Side chain changes in a minibinder against a winged helix-turn-helix domain

The binder covers a patch of helices and adjoining loops where arginines and glutamates lie among tyrosines, valines and a tryptophan. This surface belongs to a winged helix-turn-helix domain-containing protein from Micrococcales, and the sequence used may be just one domain of it.

Target sequence: MPEDTTLHVGRCVLDPVARELTCDGEPVQLSPRELQLAHLLMSHADRVVTRREALEAVWGSAARENVLDVYIRYLRARLGADAIATARGIGYRFLG

Starting binder, 81 residues: SKKEREALLDMLDDFMEMLAYPIGEDQIKYHKDIAKEVAKMPKLKKKGLEMLDAIEKDLDEEEPDAEVIKKKVKELRKFLQ

The structures and binding effects described here are computed estimates that await experimental testing. The binder meets the target through its first two helices and the loop between them. Each step changes the binder and is compared with the parent sequence, the best design up to that point.

Step 1 is D14E. In the binder's first helix, Asp14 forms a salt bridge with the target's Arg33 and a hydrogen bond to its Trp59. The change is predicted to weaken binding. The variant has no reliable placement on the target. Since the charge is preserved, the extra methylene probably puts the carboxylate out of register with its partners.

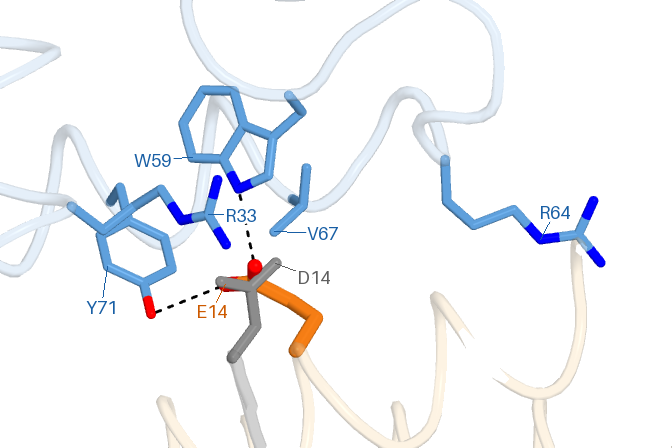
D14E near target Arg33, Trp59 and Tyr71, with the old side chain in gray, the new one in orange and target residues in blue. Throughout, dashed lines are the polar contacts of just the one model drawn; the discussion ignores those that don't recur across predictions.

Step 2 combines D10W and Y21I. Asp10, in the first helix, pairs with the target's Arg33 and Arg64. Tyr21, in the loop, hydrogen bonds to target Glu34 and Arg78 and rests against Tyr74 and Arg78. Together the changes are predicted to weaken binding, and the binding mode becomes uncertain. Lost charge pairing and the missing tyrosine hydroxyl could each contribute.

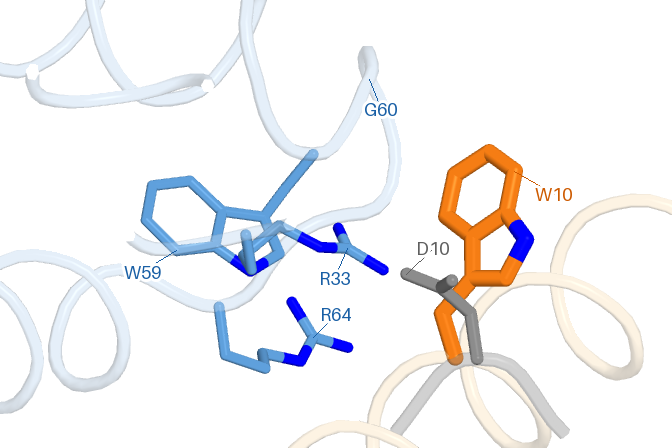
D10W beside target Arg33, Trp59 and Arg64.

Step 3 makes E17Q and Y21L. Glu17, late in the first helix, hydrogen bonds to the target's Ser31 and Tyr71, while Tyr21 reaches its Glu34, Tyr74 and Arg78. Binding is predicted to weaken greatly. No dependable complex emerges. An amide accepts hydrogen bonds less strongly than a carboxylate, and leucine's side chain makes none, so either may be responsible.

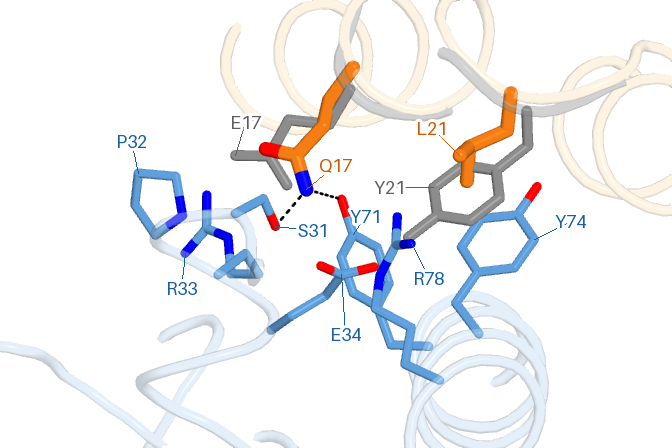
E17Q and Y21L among target Ser31, Glu34, Tyr71, Tyr74 and Arg78.

Step 4 pairs D14A with Y21I, replacing the aspartate that holds target Arg33 and Trp59 and the tyrosine that lies against target Tyr74 and Arg78. The pair is predicted to weaken binding sharply. The binder's position is unresolved, plausibly because two separate polar anchors become hydrocarbon at once.

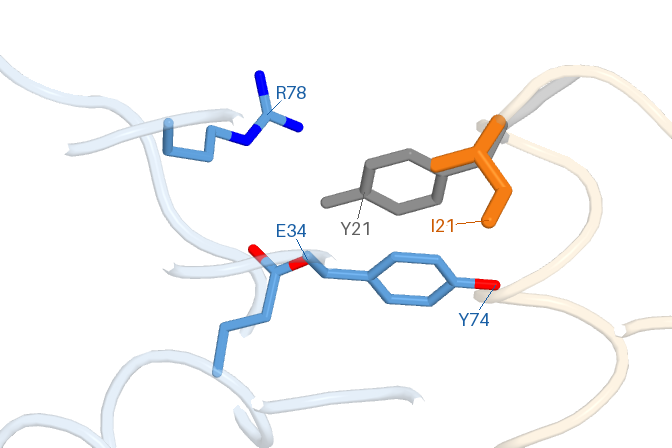
Y21I, overlaid on the parent's pose, with target Glu34, Tyr74 and Arg78.

Step 5 is E17D, shortening the glutamate that touches the target's Ser31 and hydrogen bonds to both it and Tyr71. This is predicted to strengthen binding. Asp17 keeps those hydrogen bonds and now leans on Tyr71, and the binder's Asp14 also gains a hydrogen bond and close contact with that tyrosine. The shorter side chain seems to let the helix settle against the ring. E17D enters the parent sequence.

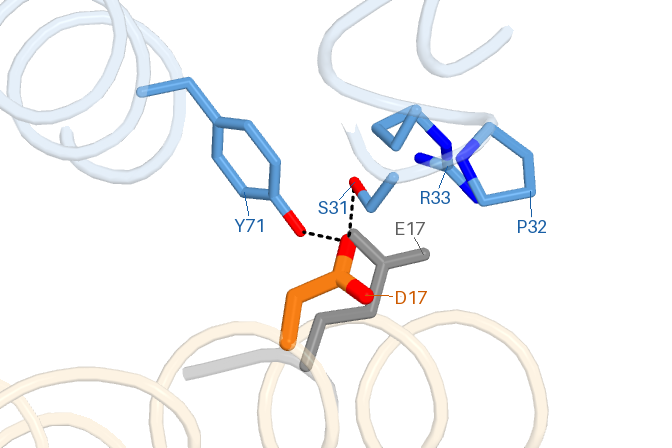
E17D beside target Ser31, Arg33 and Tyr71.

Step 6 introduces M11I and Y30K. Met11, in the first helix, lies against the target's Arg64, and Tyr30, in the second, covers its Val67. The calculation predicts much weaker binding and yields no trustworthy arrangement. Lysine may be a poor cover for a valine flanked by arginines, though the effect of isoleucine cannot be separated out.

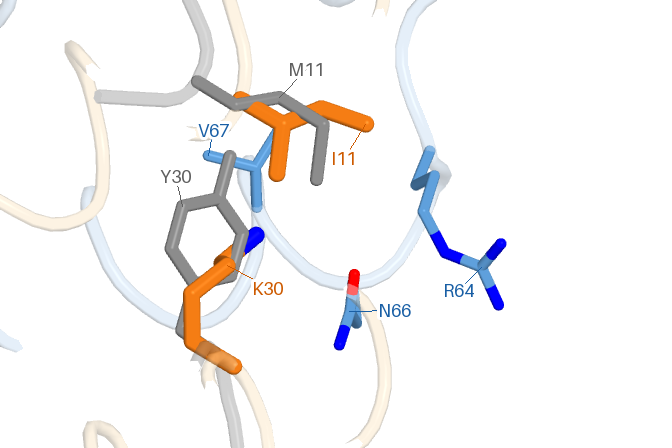
Y30K and M11I near target Arg64, Asn66 and Val67.

Step 7 tries D17R on the aspartate bonded to target Ser31 and Tyr71. A large weakening of binding is predicted. The variant finds no definite seat, probably because a long cation cannot accept those hydrogen bonds and would sit near the target's Arg33.

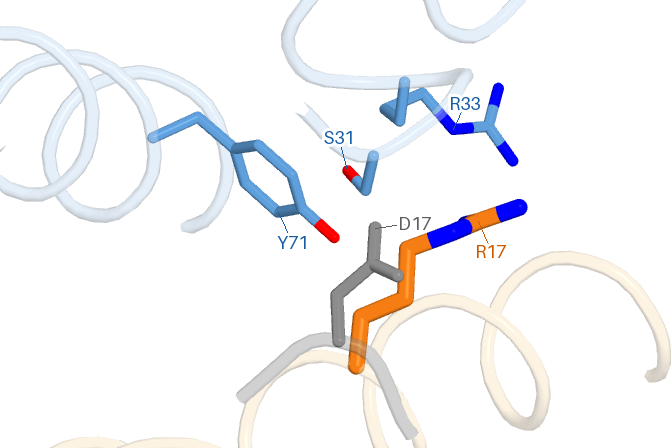
D17R with target Ser31, Arg33 and Tyr71.

Step 8 combines D10Q and D17E. In this parent Asp10 pairs only with target Arg33, and Asp17 engages target Ser31 and Tyr71. The combination is predicted to weaken binding substantially, leaving the docking in doubt. Restoring glutamate presumably undoes the gain of step 5, and glutamine may add to the cost.

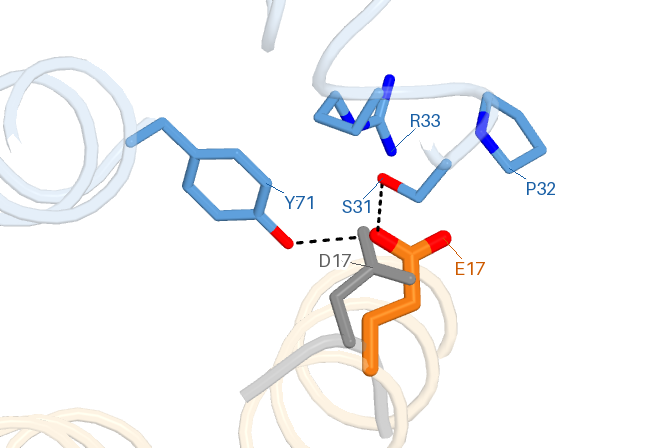
D17E beside target Ser31, Arg33 and Tyr71.

Step 9 is M11Q, at the methionine resting on the target's Arg64. The change is predicted to weaken binding. Gln11 still lies against Arg64, so the contacts do not explain the loss, although a polar amide may suit the arginine's hydrocarbon stem less well.

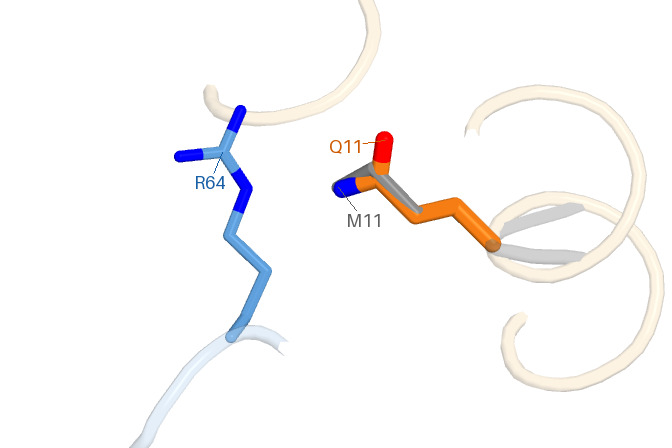
M11Q next to target Arg64.

Step 10 makes Y21I and D33Q. Tyr21 spans the target's Glu34, Tyr74 and Arg78, and the binder's Asp33, in the second helix, hydrogen bonds to target Asn66. Predicted binding is far weaker, with no well-defined complex. Every variant with Ile21 has fared poorly, which casts suspicion on losing the tyrosine, but each has carried a second change.

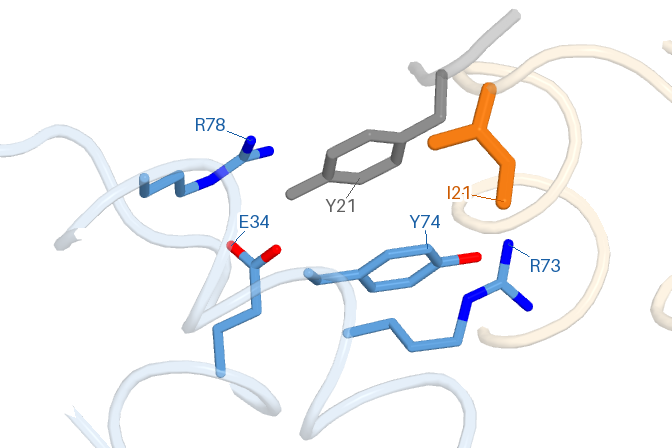
Y21I among target Glu34, Arg73, Tyr74 and Arg78.

Step 11 joins D10S to M11Q, at the residues that pair with target Arg33 and rest on target Arg64, respectively. These changes are predicted to strengthen binding. Ser10 hydrogen bonds to Arg33, and Gln11 stays against Arg64. Because M11Q alone was unfavorable in the same parent, serine appears to supply the gain, perhaps as a small polar partner for an arginine already paired with the binder's Asp14. Both changes are carried forward.

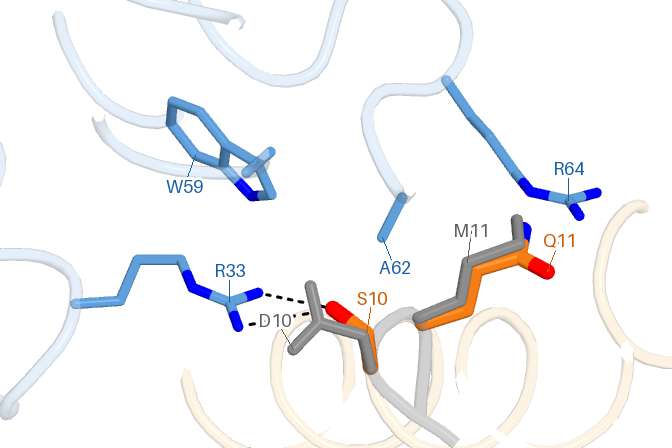
D10S and M11Q near target Arg33, Trp59 and Arg64.

Step 12 tests S10E and D17N. Ser10 bonds to the target's Arg33, and Asp17 to its Ser31 and Tyr71. The pair is expected to weaken binding markedly. The binder cannot be placed with any certainty. Glutamate may be too long at position 10, or position 17 may need its charge as well as its shape.

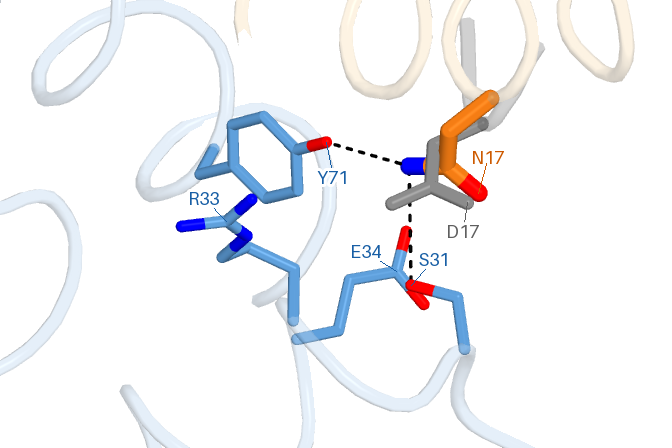
D17N with target Ser31, Arg33 and Tyr71.

Step 13 brings in A7V and Q11I, a turn apart on the first helix. Ala7 only grazes the target's Ala62, and Gln11 lies on its Arg64. Binding is predicted to strengthen. Val7 now sits firmly against Ala62, Ile11 keeps the Arg64 contact, and the backbone of Ser10 gains a hydrogen bond to target Arg33, while Met18 loses touch with target Val70. The branched side chains probably fit this target loop more snugly, though neither can be credited alone. Both join the parent sequence.

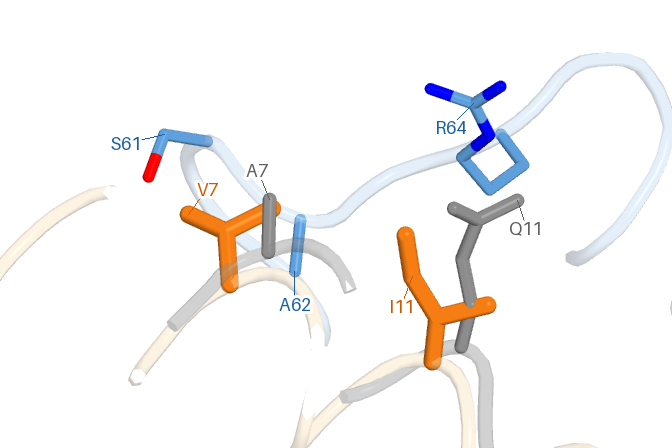
A7V and Q11I against target Ser61, Ala62 and Arg64.

Step 14 combines I11V and D14S. Ile11 contacts target Arg64, and Asp14 ties together target Arg33, Trp59 and Tyr71. The changes are predicted to weaken binding severely, and no credible pose remains. Serine cannot replace the salt bridge, a likely cause, although the smaller valine may matter too.

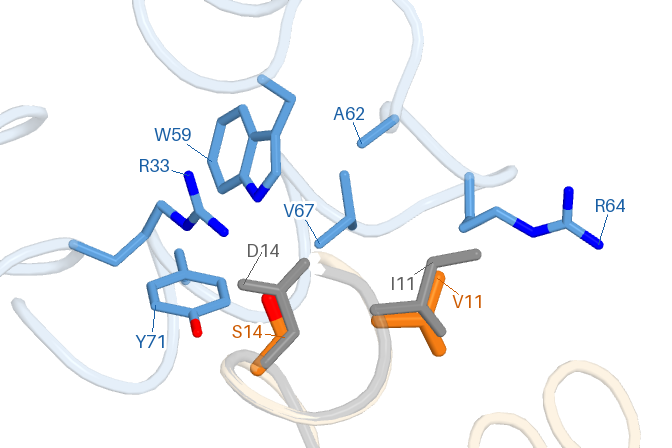
D14S and I11V, overlaid on the parent's pose, with target Arg33, Trp59, Arg64 and Tyr71.

Step 15 is K3E, near the start of the first helix, where Lys3 just brushes the target's Ser61. The charge reversal is predicted to weaken binding greatly. The complex becomes uncertain, a result that so slight a contact does not explain.

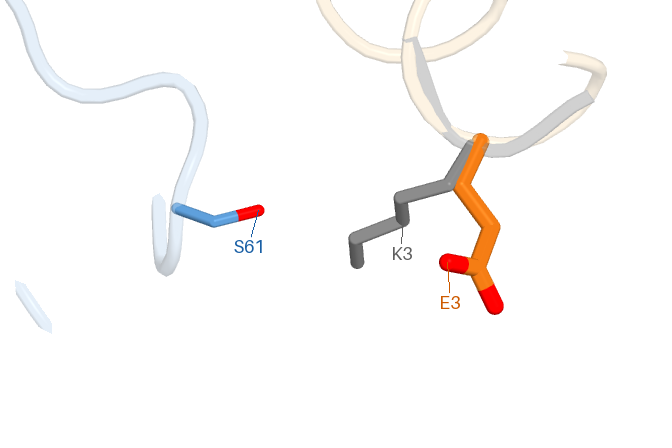
K3E, overlaid on the parent's pose, near target Ser61.

Step 16 makes M18I and Y30L. Met18, at the end of the first helix, rests on target Tyr74, and Tyr30 now covers target Arg64 and Val67. The prediction is for much weaker binding. Ile18 keeps the Tyr74 contact, but Leu30 hardly reaches Arg64. That arginine trades a salt bridge with the binder's Glu37 for one with Asp14, and the Ser10 backbone bond to target Arg33 disappears. Leucine may be too small to stand in for the ring.

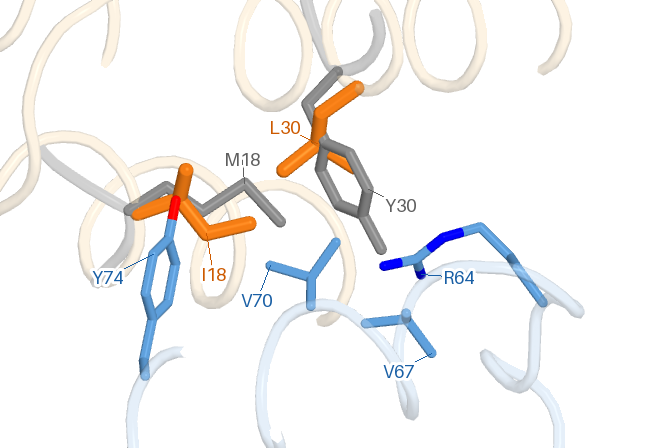
M18I and Y30L near target Arg64, Val67, Val70 and Tyr74.

Step 17 pairs Y21E with Y30K, replacing the tyrosine at target Glu34, Tyr74 and Arg78 and the one over target Arg64 and Val67. Binding is predicted to weaken steeply. The binder adopts a different pose, in which Glu21 has no lasting contact and Lys30 pairs with target Glu34 but sits near the like charge of Arg78. The rings may help fix the binder's orientation.

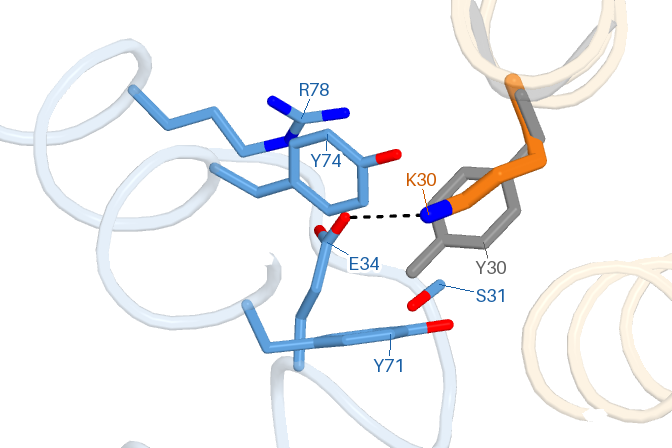
Y30K, with the parent binder overlaid on the new pose, near target Glu34, Tyr74 and Arg78.

Step 18 tries V7A and Y30K, at the residues lying on target Ala62 and on target Arg64 and Val67. This is predicted to weaken binding considerably. The pose shifts, bringing Ala7 onto target Val67 and placing Lys30 by target Glu34 and Arg78 again. The new salt bridge apparently cannot offset the nearby repulsion and the loss of the original packing.

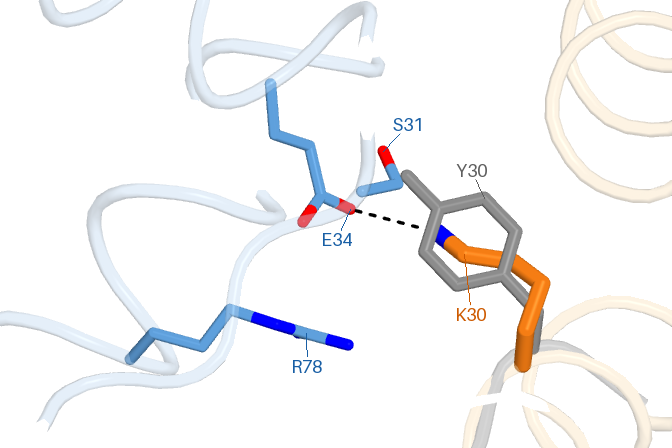
Y30K, with the parent binder overlaid on the new pose, near target Ser31, Glu34 and Arg78.

Step 19 combines D17G and K29R. Asp17 bonds to target Ser31 and Tyr71, while Lys29, in the second helix, skims target Glu65. A large drop in binding strength is predicted. Gly17 and Arg29 make only glancing contact with the target's Tyr71 and Asn66, respectively. Asp14 now bonds to Tyr71 through its backbone instead of its side chain, and Tyr30 leaves target Arg64. Losing the carboxylate is the likelier cause, and glycine may also loosen the helix.

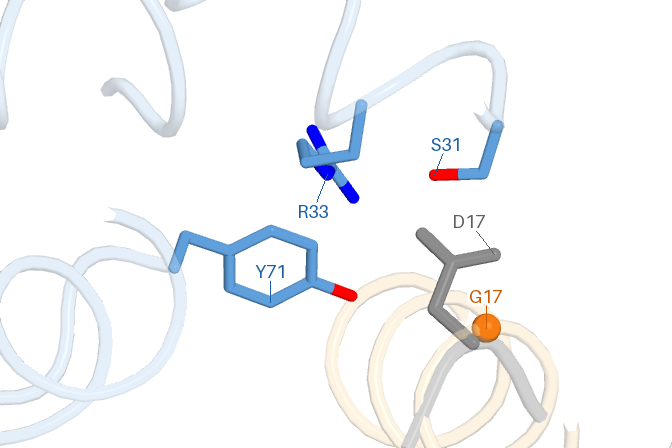
D17G beside target Ser31, Arg33 and Tyr71.

The best design overall comes from step 13 and differs from the start by A7V, D10S, M11I and E17D. It is predicted to bind far more strongly than the starting binder, with a confidently modelled interface.

Final binder: SKKEREVLLSILDDFMDMLAYPIGEDQIKYHKDIAKEVAKMPKLKKKGLEMLDAIEKDLDEEEPDAEVIKKKVKELRKFLQ

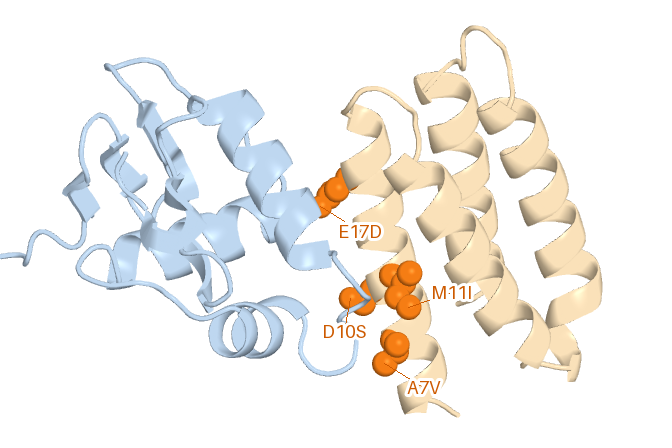
The final complex, with the target in pale blue, the binder in pale orange and side chains that differ from the start as orange spheres.

Against this target, the predictions favor short acids at binder positions 14 and 17, with Asp14 serving the target's Arg33, Trp59 and Tyr71 and Asp17 its Ser31 and Tyr71. Even glutamate is predicted to bind less well at either site. They also favor a small polar serine at position 10 beside target Arg33, and the branched hydrophobic pair Val7 and Ile11 against target Ala62 and Arg64.

The favored design keeps Tyr21 at the target's Glu34, Tyr74 and Arg78, and Tyr30 over its Arg64 and Val67, though these tyrosines were only ever replaced alongside other changes. Met18 adds contact with target Tyr74, while Asp26 and Glu37 pair with target Arg73 and Arg64. The predictions argue against lengthening or neutralizing the central aspartates, putting a positive charge at 17 or 30, exchanging either tyrosine for an aliphatic or charged residue, and, for reasons that remain unclear, placing glutamate at position 3.